Biochemist: What surface does the binder cover on this actinomycete ESX-1 secretion-associated protein?

The target: MLVHVEPDDLAAAGHRMSGDGPRLRALAQLISGCGVAGRRACPGAPALGQALAALGERGSAAISTLAVATDTLAAGLGDAGRRYGDVEDRLAVMGRRVIG

The starting binder, a minibinder of 93 residues: MSKFEKLFKKLDTKSLKEIEKEVKKLSDSFEDELEEYKEEGKIGIFILLFLGFLYQAVAFAMKLEPIDPKEQEKKVKEFKKAVKKIVKEVKKI

Co-folded model of the target and the binder:
């Protein structure tokens, strides 16, 4: 059995990922805030608190970079889905001519 | 087993200095760890493991002598709220 890639599957993946970028940005902000809250929860261990805040900032930056990459990929998948669908439609028309 | 899962399981056996070191190492390697999970479509799981690690580090700090137990409890509640907000957003992924 051939592994078949449906144009609708590509478009659906692109659509799901188009929402993922904004969610990842929201997560980045929350992660930064979580690191700060973690620092504030460790008054008896200030070096640990500072390390948690730094980890939160580093995590926020990494997730923000991923959010940008995700938006780029989602747009590309949407484009690929439309282009793949156009090719498949043309092949189906050609196939009917040959059979028909 | 991921590097996060190994660290998570060992956190209870570490000294304060060792935990500080592990947090700093994790900061330095965050992007590399994230990339491994991204390749498998497991970013949500990665974030939950990261939160578990943060939660355990804060729990360890609570075992230290608090200057003001009531104020620390308030700050820990704020931290737990921040964690819950992230969990809620992760479920949308």
């Amino acid at each position: 059995m051939l592994v078949h890639v449906e144009p609708d599957d590509l478009a659906a993946a692109g659509h799901r990922m188009s929402g993922d970028g904004p969610r990842l940005r929201a997560l980045a902000q929350l992660i930064s805030g979580c690191g700060v809250a973690g620092r504030r929860a460790c008054p008896g261990a200030p070096a640990l608190g500072q390390a948690l805040a730094a980890l939160g900032e580093r995590g926020s930056a990494a997730i923000s970079t991923l959010a940008v990459a995700t938006d780029t990929l989602a747009a590309g998948l949407g484009d690929a889905g439309r282009r793949y669908g156009d090719v498949e439609d043309r092949l189906a028309v050609m196939g009917r001519r040959v059979i028909g | 087993m991921s590097k996060f899962e190994k660290l998570f399981k060992k956190l209870d056996t570490k000294s304060l200095k060792e935990i500080e070191k592990e947090v700093k190492k994790l900061s330095d390697s965050f992007e590399d760890e994230l990339e491994e999970y991204k390749e498998e479509g497991k970013i949500g799981i990665f974030i939950l493991l990261f939160l578990g690690f943060l939660y355990q580090a804060v729990a360890f700090a609570m075992k230290l002598e608090p200057i003001d137990p009531k104020e620390q409890e308030k700050k820990v509640k704020e931290f737990k709220k921040a964690v819950k907000k992230i969990v809620k957003e992760v479920k949308k992924i």

Structural biologist: It covers a largely nonpolar stretch of helices and a connecting loop, rich in leucine, alanine and glycine, with a few arginines. All structures and effects on binding here are computed, not measured.

Biochemist: What does L26->I/S27->R/F79->Y do to the starting binder?

Structural biologist: Predicted binding is far weaker. Binder L26 and S27 originally meet target L55, S27 also makes a backbone hydrogen bond to R58, and F79 covers C34, A37 and G38. Arginine might repel R58, but the variant has no reliable placement, and the three changes can't be separated.

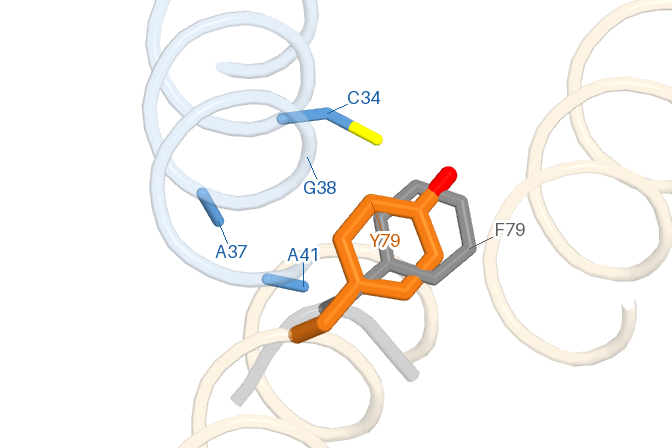
F79->Y beside target C34, A37, G38 and A41, with the old side chain gray, the new one orange and target residues blue. Here and below, any dashes link polar atoms that lie close in one sampled model; some don't hold up in repeat predictions, and the text doesn't count them.

Biochemist: And A82->G/K85->H?

Structural biologist: Computed binding goes down sharply, leaving no dependable complex. In the starting design, binder A82 rests against target C34 and K85 against L30. Glycine may loosen the helix, while histidine lacks lysine's flexible reach.

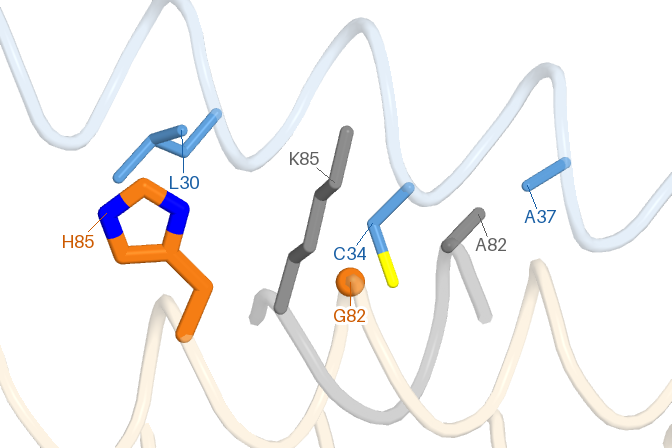
A82->G/K85->H near target L30, C34 and A37.

Biochemist: How does L34->V/L51->N fare?

Structural biologist: It is predicted to diminish binding greatly, and its position on the target is unresolved. Binder L34 normally contacts target A62 and I63, while L51 grazes C34. Shortening one leucine and making the other polar could each cost nonpolar packing.

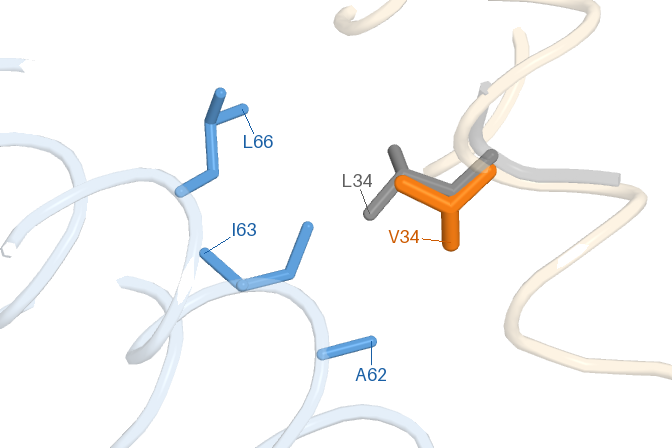
L34->V with target A62, I63 and L66.

Biochemist: What about L16->F/E89->M?

Structural biologist: Predicted binding is much weaker. Binder L16 starts against target A45 and L48, and E89 along L27 and L30. Methionine seems a reasonable partner for leucines, and phenylalanine may be too bulky, but without a credible complex the cause stays open.

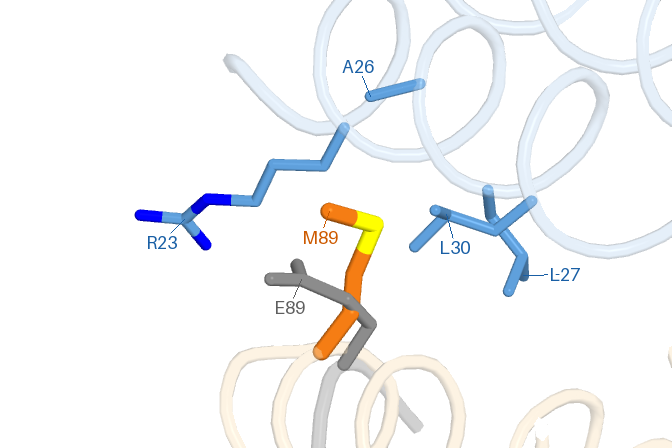
E89->M alongside target R23, A26, L27 and L30.

Biochemist: What happens with K24->L/Q72->H?

Structural biologist: Computed binding drops a long way, with no convincing fit. Binder K24 normally touches target A51, and Q72 hydrogen-bonds to the backbone of A41. Histidine may not reproduce that bond, though the leucine could also be responsible.

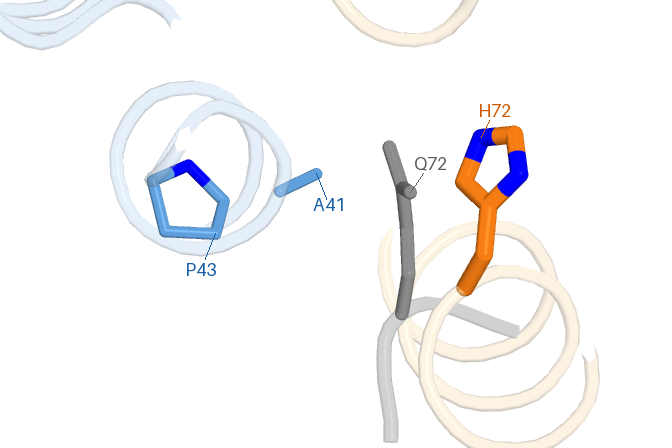
Q72->H near target A41 and P43.

Biochemist: And I43->F/F79->E?

Structural biologist: Predicted binding is far weaker, and the docking is uncertain. A ring may crowd the spot where binder I43 meets target L66. Glutamate replaces F79's broad nonpolar face with a charge, probably a poor match for target C34, A37 and G38.

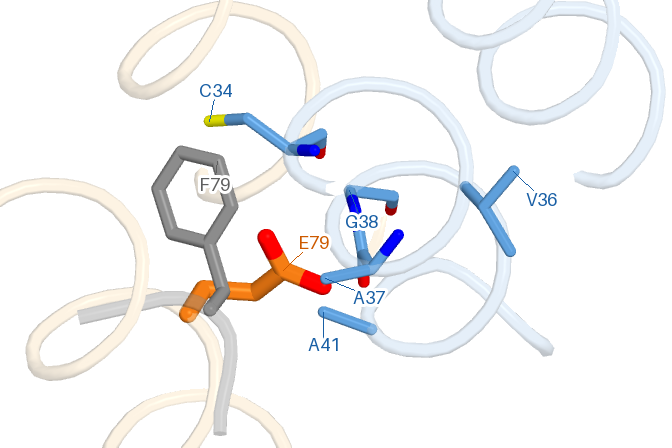
F79->E, overlaid on the earlier design's pose, with target C34, A37, G38 and A41.

Biochemist: What comes of E20->F/S27->D?

Structural biologist: The pair is predicted to diminish binding severely. Binder E20 ordinarily lies against target A47 and L48, and S27 against L55 and R58. Aspartate could in principle pair with R58, but no trustworthy complex emerges. Both variants replacing S27 lose ground, possibly for lack of room, though each carries other changes.

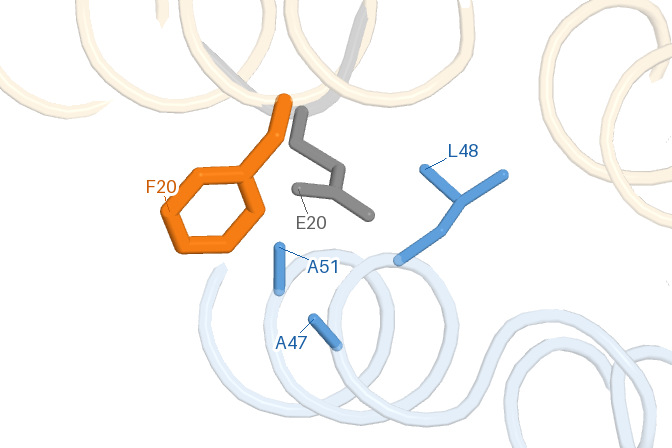
E20->F, superimposed on the earlier design's pose, with target A47, L48 and A51.

Biochemist: How about I43->V/K85->E?

Structural biologist: Computed binding goes down steeply, with no settled arrangement. Valine shortens the binder side chain that reaches target L66, and glutamate reverses the charge of the one lying along L30. Either could matter.

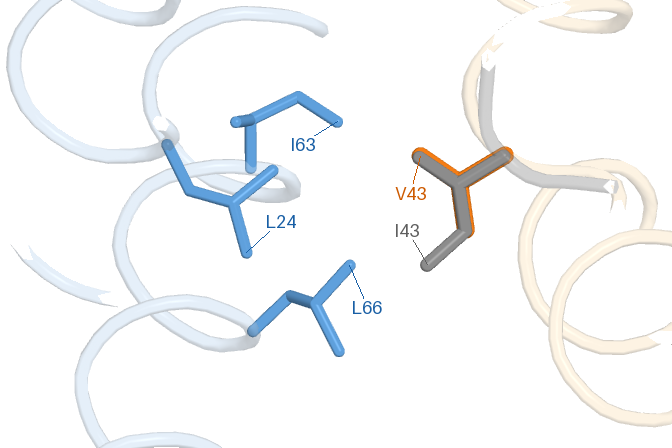
I43->V among target L24, I63 and L66.

Biochemist: What does L34->N do alone?

Structural biologist: Predicted binding is much weaker, and the binder has no clear placement. Here a single change is responsible. Binder L34 covers target A62 and I63, which offer an amide no side-chain hydrogen bonds. Together with the earlier valine variant, this suggests the site needs leucine's nonpolar reach.

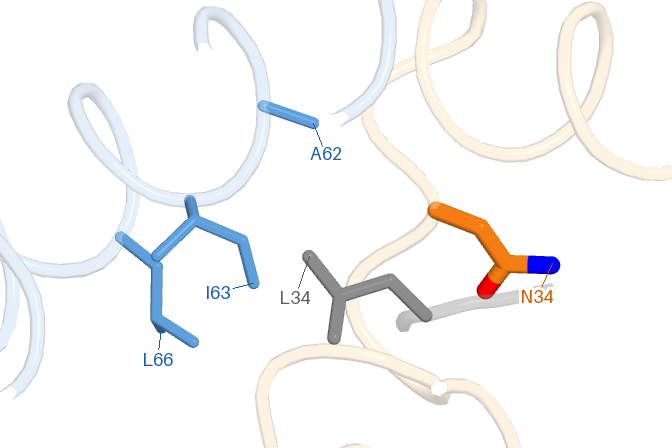
L34->N, laid over the earlier design's pose, with target A62, I63 and L66.

Biochemist: And L26->I/D28->W/K75->G?

Structural biologist: Computed binding is about the same, so the starting design remains the running best. Binder I26 keeps the contact with target L55. W28 leans on R58 in place of a salt bridge, and G75 only skims R40 and A41. New contacts may compensate, including a salt bridge from binder E71 to target R40.

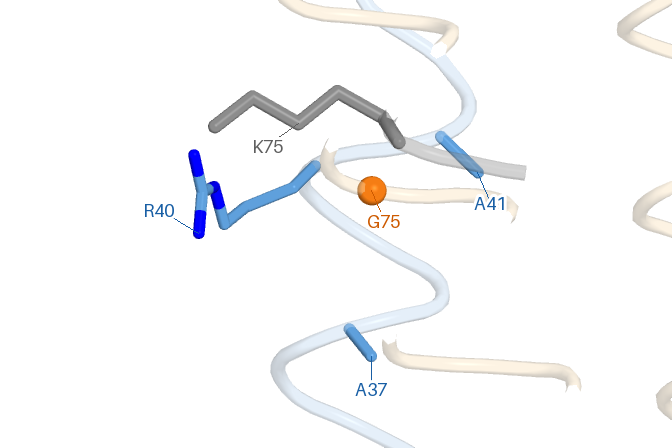
K75->G near target A37, R40 and A41.

Biochemist: What is the effect of F50->M?

Structural biologist: It is predicted to diminish binding greatly, leaving no reliable pose. Binder F50 spans target I31 and L55, which lie on different helices. Methionine is nonpolar too, so the ring's breadth and rigidity probably matter.

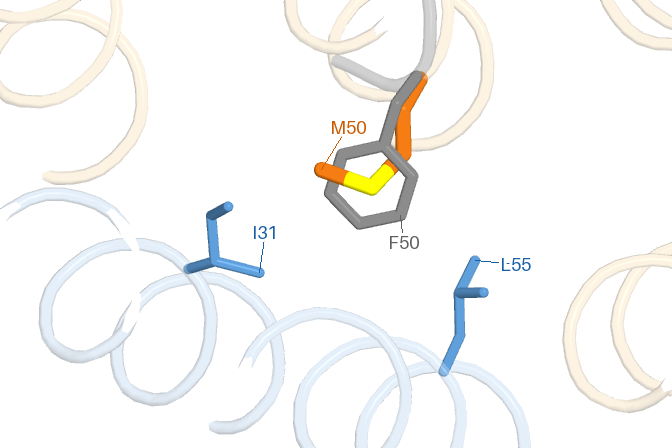
F50->M with target I31 and L55.

Biochemist: What about E65->K/V83->I?

Structural biologist: Predicted binding is stronger, and this becomes the running best. In a binder loop, E65 has no lasting target contact, whereas the longer K65 reaches G44. I83, like the valine, just brushes target C34. Binder V58 gains G38 and C42, and M62 gains A41, although L16 loses L48 and A57 loses L52. A closer fit around the target's loop may explain the gain.

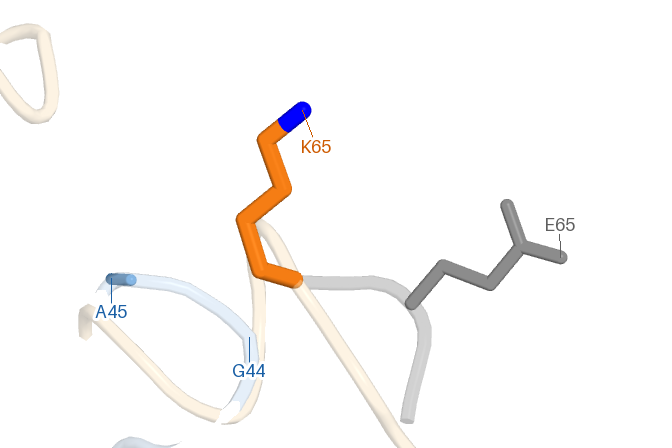
E65->K beside target G44 and A45.

Biochemist: On that background, what does L51->W/A61->V do?

Structural biologist: Computed binding falls sharply, with no credible docking. Binder L51 only grazes target C34, and A61 sits against C42. Both replacements are larger, so crowding is plausible at either site.

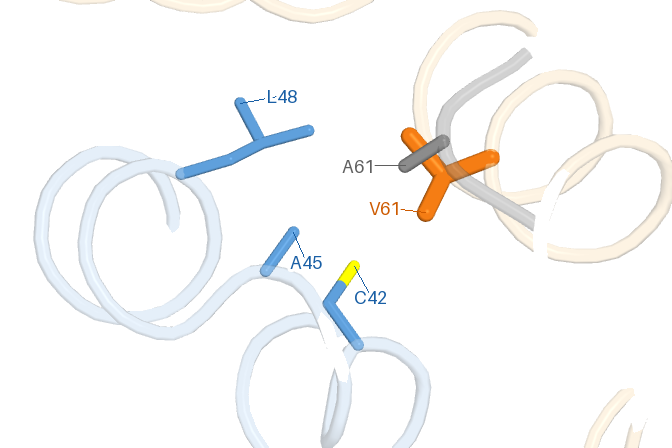
A61->V with target C42, A45 and L48.

Biochemist: And I67->K/I86->S/I93->L?

Structural biologist: Together they are predicted to boost binding, and all three carry forward. Binder L93 touches target R23, L24 and L27, where isoleucine reached only L27. However, K67 gives up the contact with P43, and S86 merely skims L30, I31 and C34, which I86 pressed against. Elsewhere, binder I47 gains target I63, while K65 loses G44. The wider coverage by L93 may outweigh the losses, but no variant tests it alone.

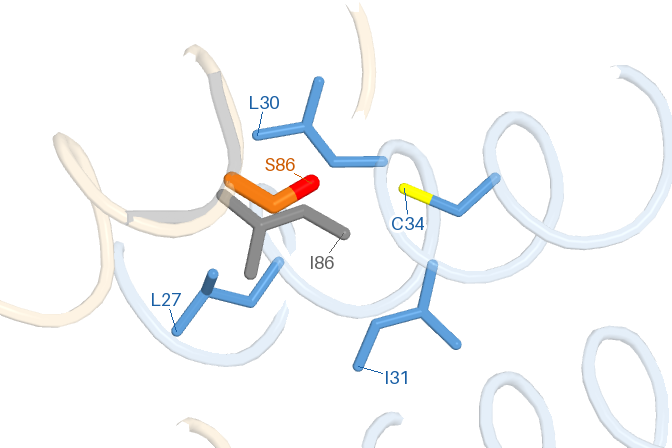
I86->S near target L27, L30, I31 and C34.

Biochemist: How does A82->P compare with that running best?

Structural biologist: Predicted binding is far weaker. Proline still touches target C34, but binder Q72 loses its hydrogen bond to A41, A61 leaves C42, and L16 leaves L48. Proline lacks the backbone NH a helix needs and may distort this one. Like the earlier glycine, it forms helices less readily than alanine.

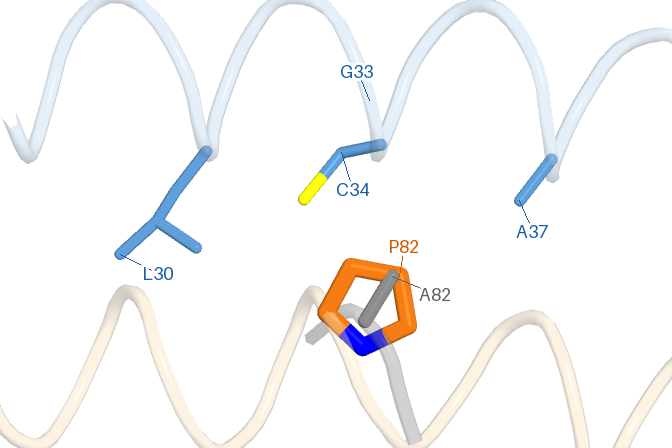
A82->P beside target L30, G33, C34 and A37.

Biochemist: What happens with M62->V?

Structural biologist: Computed binding goes up, making this the running best. Binder M62 has no persistent target contact by this stage, and valine only brushes A41, so the effect is probably indirect. Binder V58 regains target C42, K65 regains G44, and D28 recovers its salt bridge to R58, while L16 and L26 lose their contacts. The smaller side chain may let the target's loop settle closer.

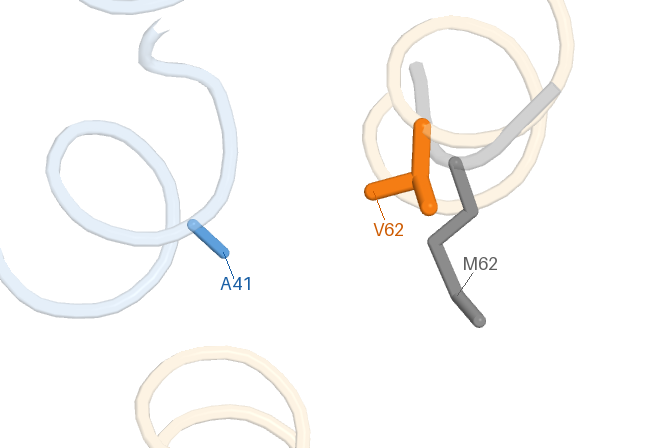
M62->V next to target A41.

Biochemist: And E31->P/K75->A?

Structural biologist: Predicted binding is essentially unchanged, and neither change is kept. Binder P31 loses glutamate's salt bridge to target R58 but still touches R58 and A62. A75 retains the contacts with R40 and A41, while F30 slips off L55. The contacts don't explain why this helix tolerates proline.

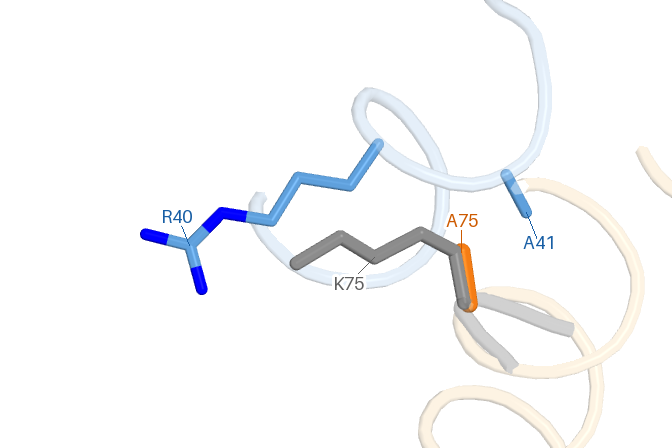
K75->A with target R40 and A41.

Biochemist: Which design is best overall?

Structural biologist: The one carrying M62->V/E65->K/I67->K/V83->I/I86->S/I93->L. Its predicted binding is far stronger than the starting design's, and its interface is modelled with confidence.

Its sequence: MSKFEKLFKKLDTKSLKEIEKEVKKLSDSFEDELEEYKEEGKIGIFILLFLGFLYQAVAFAVKLKPKDPKEQEKKVKEFKKAIKKSVKEVKKL

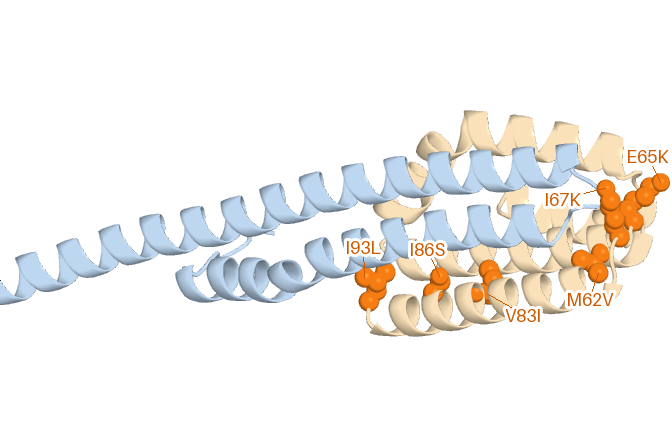
The whole final complex, with the target pale blue, the binder pale orange and side chains that differ from the start as orange spheres.

Biochemist: So what does this target want from a binder?

Structural biologist: The predictions favor nonpolar side chains of the right shape. The clearest cases are an aromatic ring at binder position 50, across target I31 and L55, and leucine at 34, against A62, I63 and L66. Binder V23, F30 and F53 also surround L55, while F79 covers A37 and G38. Position 82 suits a small helix former facing C34, and 62 favors valine over methionine.

With less certainty, since they were changed only in combination, the predictions favor binder K65 by target G44, L93 by R23, L24 and L27, and retaining S27, I43, A61 and Q72. Either salt bridge to target R58 appears expendable, as does the long side chain at binder position 75. The changes to avoid are a polar residue at 34, methionine at 50, proline at 82 and, more tentatively, extra bulk or buried charge against the target's small residues.